The target is a Rha family transcriptional regulator from Enterobacterales, or possibly one domain of it.

Target sequence: MQSTTKSLLDDQLVDMKFIVNYSGMTDKWFYKLMKLNRFPKGIKLGSNRRWFKSEVEAWFQERVDESPK

The starting binder is a nanobody: QVQLQQSGGGLVQAGGSLRLSCAASGRTDGPFMMGWFRQAPGKEREFVGGIIWGIGLTTYADSVRGRFTISRDDAKATVYLQMNSLKPEDTAVYYCATDTEGGRLRVLEDYDIWGQGTQVTVSS

The site is mostly helical, with target Y22, W29, L33, W59, F60 and V64 offering hydrophobic surface alongside K32, E62 and R63. Loops contribute G24, M25, R38, D65 and E66. Numbering is sequential along each chain, not an antibody scheme. All structures and outcomes here are model predictions, and experiments could disagree.

Every substitution is on the binder, and each mutant is built from and compared with the incumbent, the best design so far.

## Mutant 1

The model says D29H, I55Y and E101Y together likely weaken binding. In the starting design, D29 (CDR1) grazes the target, I55 (CDR2) packs against target Y22 and F60, and E101 (CDR3) forms a salt bridge with target R38. Tyrosine cannot supply that charge, but with three changes and no reliable pose, the cause stays open.

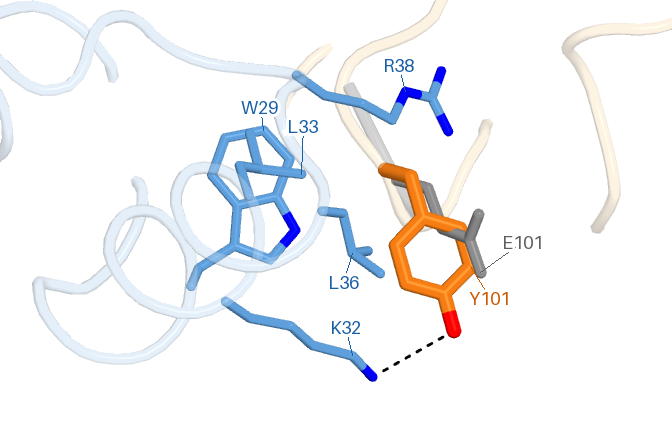
E101Y near target W29, K32 and R38, with the old side chain gray, the new one orange and target residues blue. Each close-up shows one of several predicted models, with close polar atoms joined by dashes; the text follows the consensus of the predictions, so the two can differ.

## Mutant 2

Here is the binder carrying M34V, which is predicted to roughly match the incumbent. Neither methionine nor the smaller valine makes steady target contact from this CDR1 position, which fits the result. M34 stays.

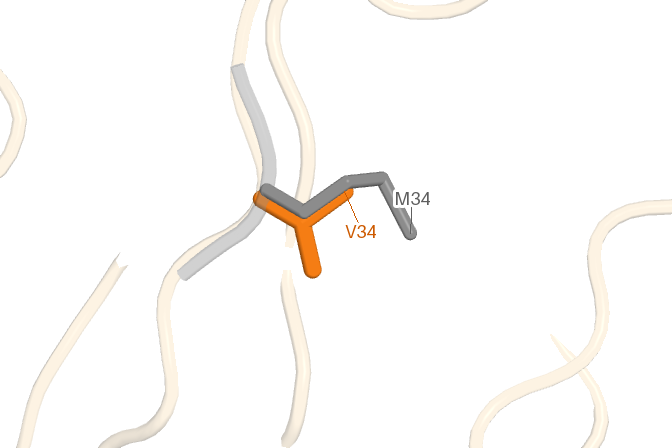
M34V, with no target residue close enough to draw.

## Mutant 3

The predicted interface with R104L is about as good as the incumbent's. The CDR3 arginine only brushes target E62 and R63, whereas leucine packs against R63 and K69, and binder L57 picks up target Q61. The extra contact brings no clear gain, so R104 stays.

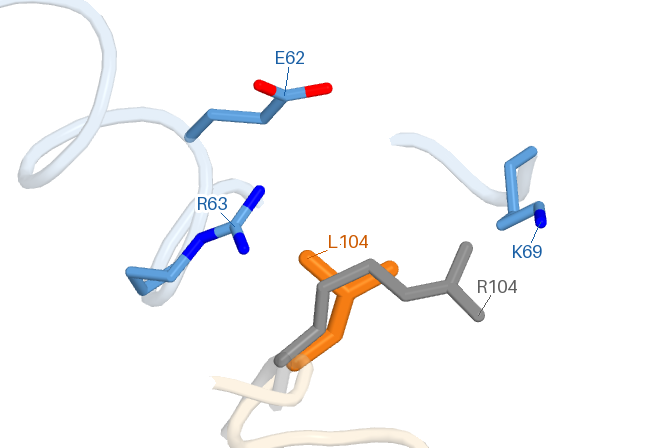
R104L beside target E62, R63 and K69.

## Mutant 4

According to the model, L105M likely strengthens binding. Both residues make a backbone-to-backbone hydrogen bond from CDR3 to target R63 and pack against V64. The flexible, unbranched methionine may fit V64 more comfortably, though the contacts show no difference. This is the new incumbent.

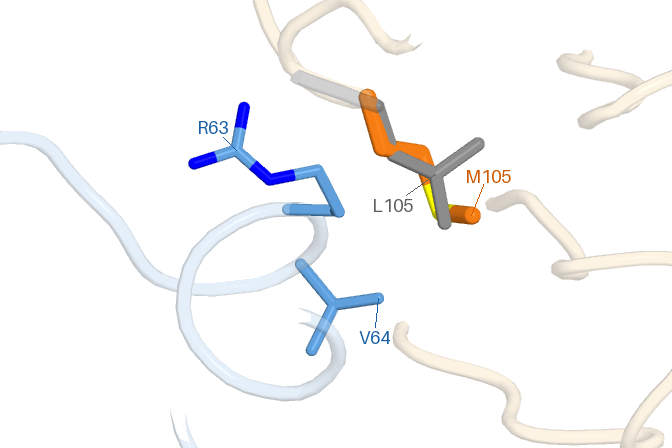
L105M against target R63 and V64.

## Mutant 5

With G30S and W53R, the binder is predicted to outperform the incumbent. CDR1 position 30 skims target M25 before and after. In CDR2, W53 has no steady contact, while arginine just reaches target G24 and M25. A polar side chain may suit this edge better, but neither substitution is isolated. Both carry forward.

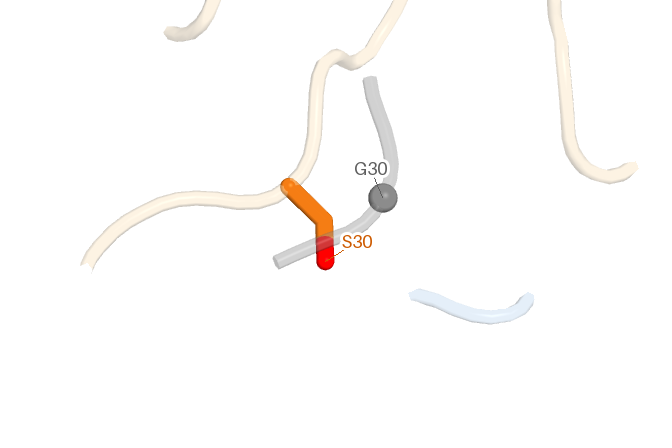
G30S, with no target residue within drawing range.

## Mutant 6

The modelled interface with E101W and G102F is far worse than the incumbent's. The incumbent uses E101 for the salt bridge to target R38 and G102 for a backbone hydrogen bond to R63. The mutant has no dependable pose. Two large aromatics plausibly crowd this stretch of CDR3, besides removing its negative charge.

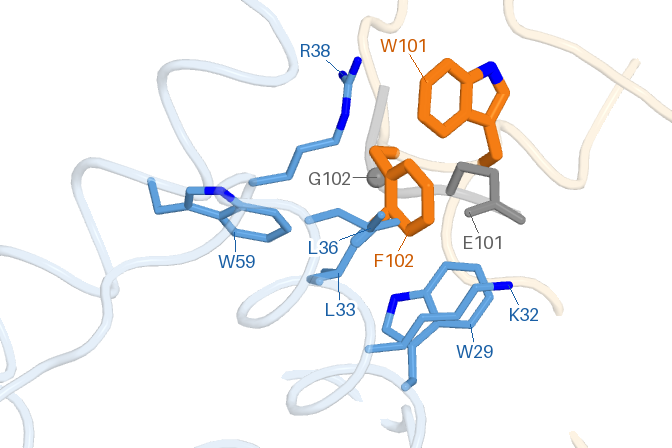
E101W and G102F near target W29, K32, R38 and W59.

## Mutant 7

Going by the model, I52F likely weakens binding a great deal. Isoleucine at this CDR2 position packs against target F60, R63 and V64, and phenylalanine touches the same residues. The contacts alone don't explain the drop. My inference is that the space suits a compact branched side chain better than a rigid ring.

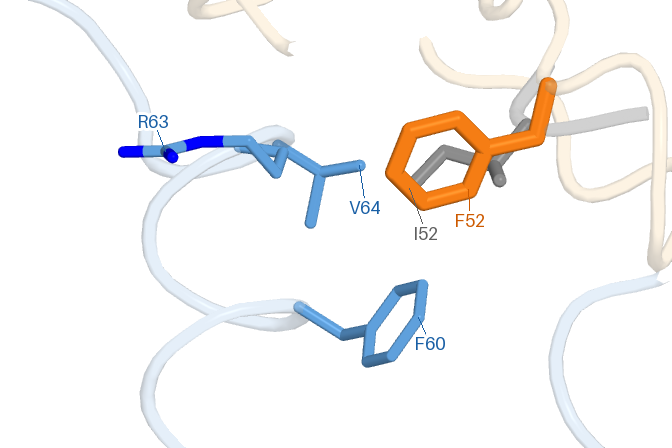
I52F against target F60, R63 and V64.

## Mutant 8

This binder carries G54R and is predicted to underperform the incumbent. The CDR2 glycine lies lightly against target Y22 and S23. Arginine packs against S23 and G24, but binder E101 loses its salt bridge to target R38. Added bulk here may shift the binder at a cost elsewhere.

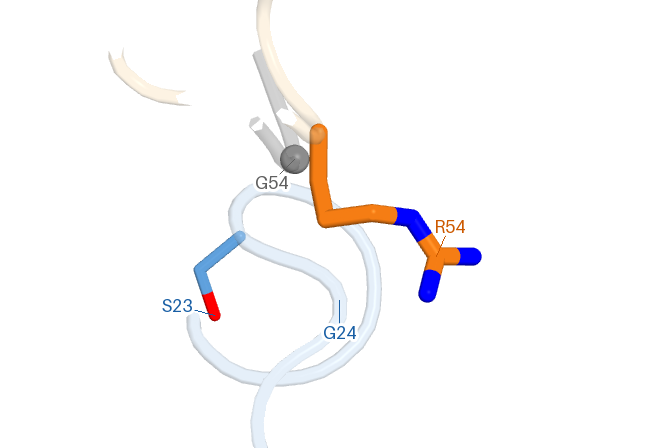
G54R beside target S23 and G24.

## Mutant 9

With I52F and V107L, the computed interface is far worse than the incumbent's. F52 keeps target R63 and V64 but loses F60, while CDR3 position 107 gives up a faint contact with target P68. I52F alone already gives a large drop, making it the likelier cause.

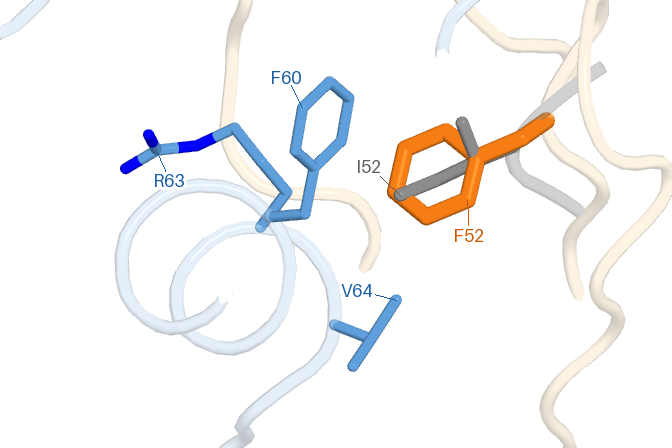
I52F near target F60, R63 and V64.

## Mutant 10

The model says L57P likely reduces binding sharply. L57 in CDR2 packs against target V64, and proline makes no steady contact. Binder R53 gains packing on target M25, and G54 a backbone hydrogen bond with S23, but these don't compensate. Proline may both remove useful hydrophobic reach and distort the backbone.

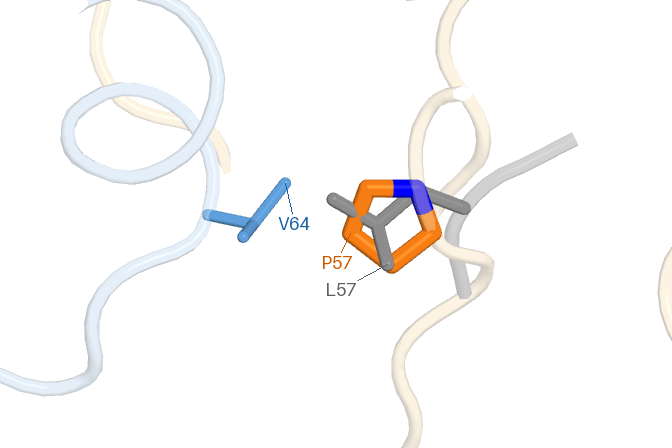
L57P near target V64.

## Mutant 11

Carrying G54E, G102D and R104K, the binder is predicted to fall far below the incumbent. Previously, G54 skims target Y22 and S23, G102 hydrogen-bonds to R63, and R104 grazes R63 and K69. No trustworthy pose emerges. Replacing two interface glycines with acids seems more disruptive than the conservative lysine, although this mutant cannot separate them.

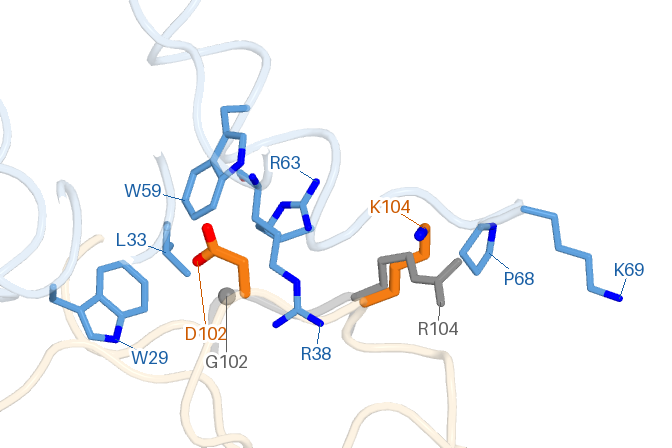
G102D and R104K laid onto the earlier design's pose, near target R38, W59, R63 and K69.

## Mutant 12

The predicted interface with F32E and I55M is far poorer than the incumbent's. Binder F32 in CDR1 nestles among target M25, W29, W59, F60 and R63, while I55 covers Y22 and F60. The model cannot place the mutant confidently. Burying a carboxylate in that largely aromatic pocket would be costly, so I suspect F32E, though I55M may contribute.

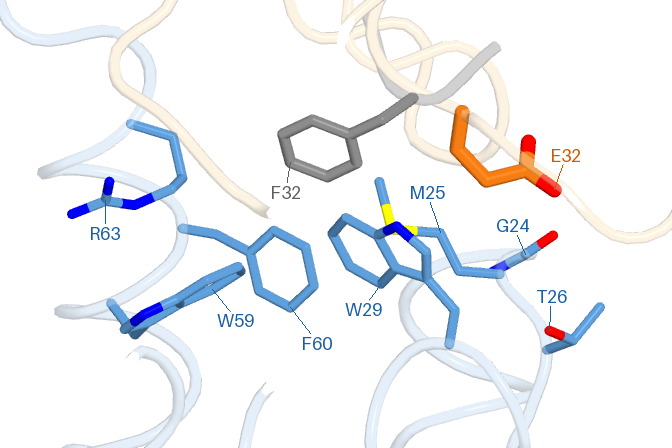
F32E among target M25, W29, W59, F60 and R63.

## Mutant 13

By the model's account, M34V with R104L likely improves binding. Position 34 still has no steady target contact, while L104 packs against target R63 where arginine only grazed R63 and K69. Leucine can lie along an arginine's aliphatic stem without charge repulsion. Each substitution was neutral alone on the starting design, so the gain may depend on their pairing or on the intervening changes. Both are kept.

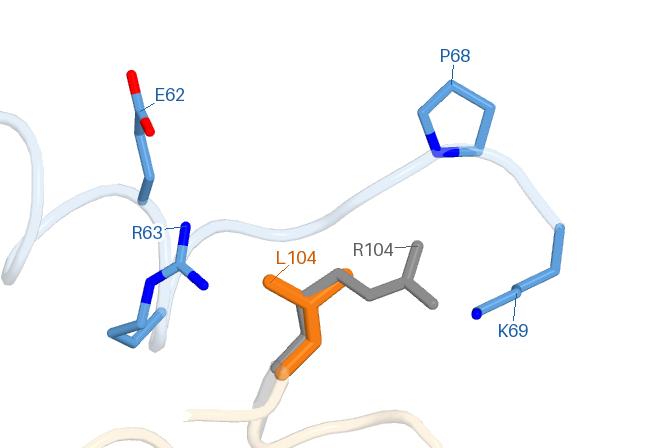
R104L near target E62, R63, P68 and K69.

## Mutant 14

Here the binder carries R53Y, G54D and R106T, and is predicted to do far worse than the incumbent. R53 and G54 only skim the target around Y22 to M25, but R106 in CDR3 packs against target E66 and forms a salt bridge with it. Threonine is too short and uncharged to replace that. With no reliable pose, the CDR2 changes remain suspects too.

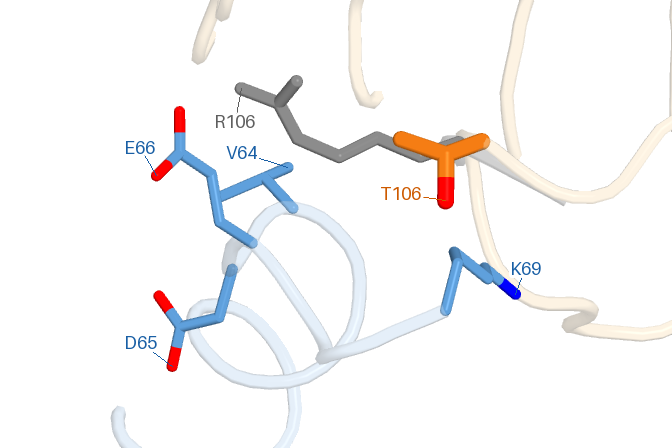
R106T laid onto the earlier design's pose, near target V64, D65 and E66.

## Mutant 15

For I52F with E101S, the modelled interface is much worse than the incumbent's. F52 touches target F60, R63 and V64 as isoleucine does, and S101 keeps the backbone hydrogen bond to target R38 that E101 makes. Binder G102, however, loses its bond to R63. Since I52F is damaging alone, this says little about serine.

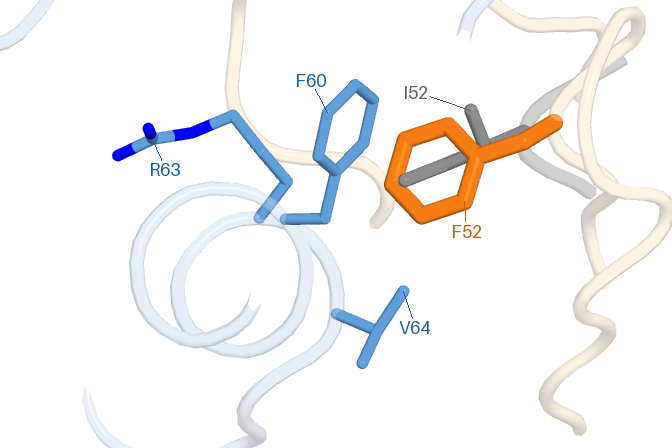
I52F beside target F60, R63 and V64.

## Mutant 16

The model says P31I, I55P and T100S together likely enhance binding. Each keeps its contacts: position 31 brushes target M25, 55 packs against Y22 and F60, and 100 makes a backbone hydrogen bond to W29. Binder R53 gains a hydrogen bond to the backbone of target G24, and L57 moves from V64 to F60. Proline may reshape CDR2 helpfully, but the credit belongs to the set, which becomes the incumbent.

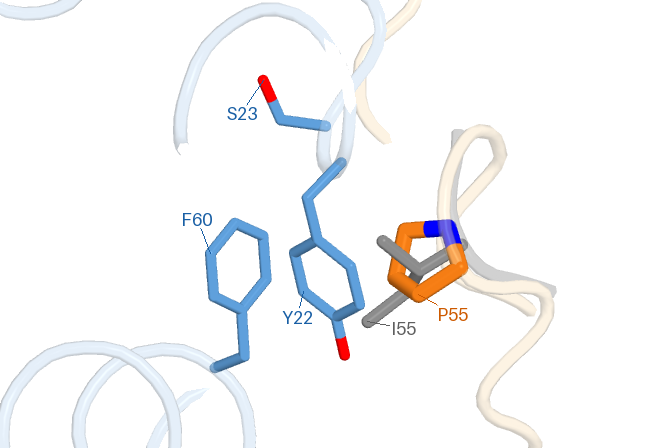
I55P against target Y22, S23 and F60.

## Mutant 17

Bearing F32E and L104D, the binder is predicted to trail the incumbent by a wide margin. Acids replace both the phenylalanine in the target's aromatic pocket and the leucine on target R63, and no pose is convincing. This echoes mutant 12, although F32E is never tested alone.

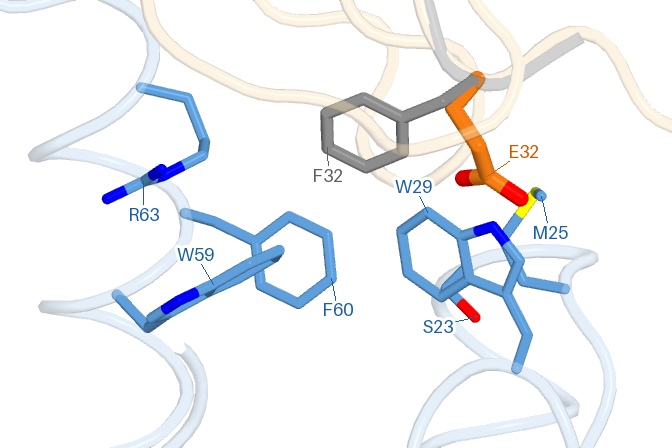
F32E laid onto the earlier design's pose, among target M25, W29, W59, F60 and R63.

## The resulting design

Mutant 16 is the best overall, with a confidently modelled interface and far better predicted binding than the start. It carries G30S, P31I, M34V, W53R, I55P, T100S, R104L and L105M.

Final sequence: QVQLQQSGGGLVQAGGSLRLSCAASGRTDSIFMVGWFRQAPGKEREFVGGIIRGPGLTTYADSVRGRFTISRDDAKATVYLQMNSLKPEDTAVYYCATDSEGGLMRVLEDYDIWGQGTQVTVSS

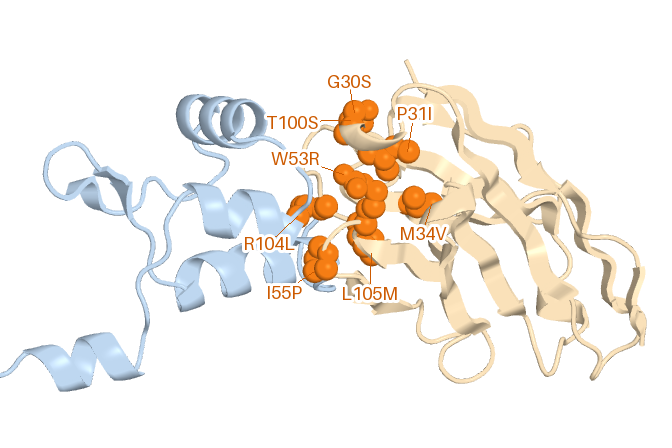
The final complex, with the target pale blue, the binder pale orange and side chains that differ from the start as orange spheres.

## What this target wants

The predictions favor a closely fitted hydrophobic center. Keep aromatic F32 in the pocket lined by target M25, W29, W59 and F60, and compact I52 against F60, R63 and V64. Around them, binder P55, L57, L104 and M105 provide nonpolar packing on target Y22, F60, R63 and V64.

At the edges, the favored design pairs opposite charges: binder E101 with target K32 (and with R38 in earlier designs), and binder R106 with target E66. Hydrogen bonds involving backbone tie binder positions 53, 100, 101, 102 and 105 to target G24, W29, R38 and R63.

The clearest things to avoid are phenylalanine at 52, proline at 57 and arginine at 54, each predicted to hurt on its own. Combined substitutions also argue, less firmly, against acid at 32, replacing G54 or G102, aromatics at 101 and losing R106. Extra contacts alone are a poor guide, since fit appears to matter more than bulk.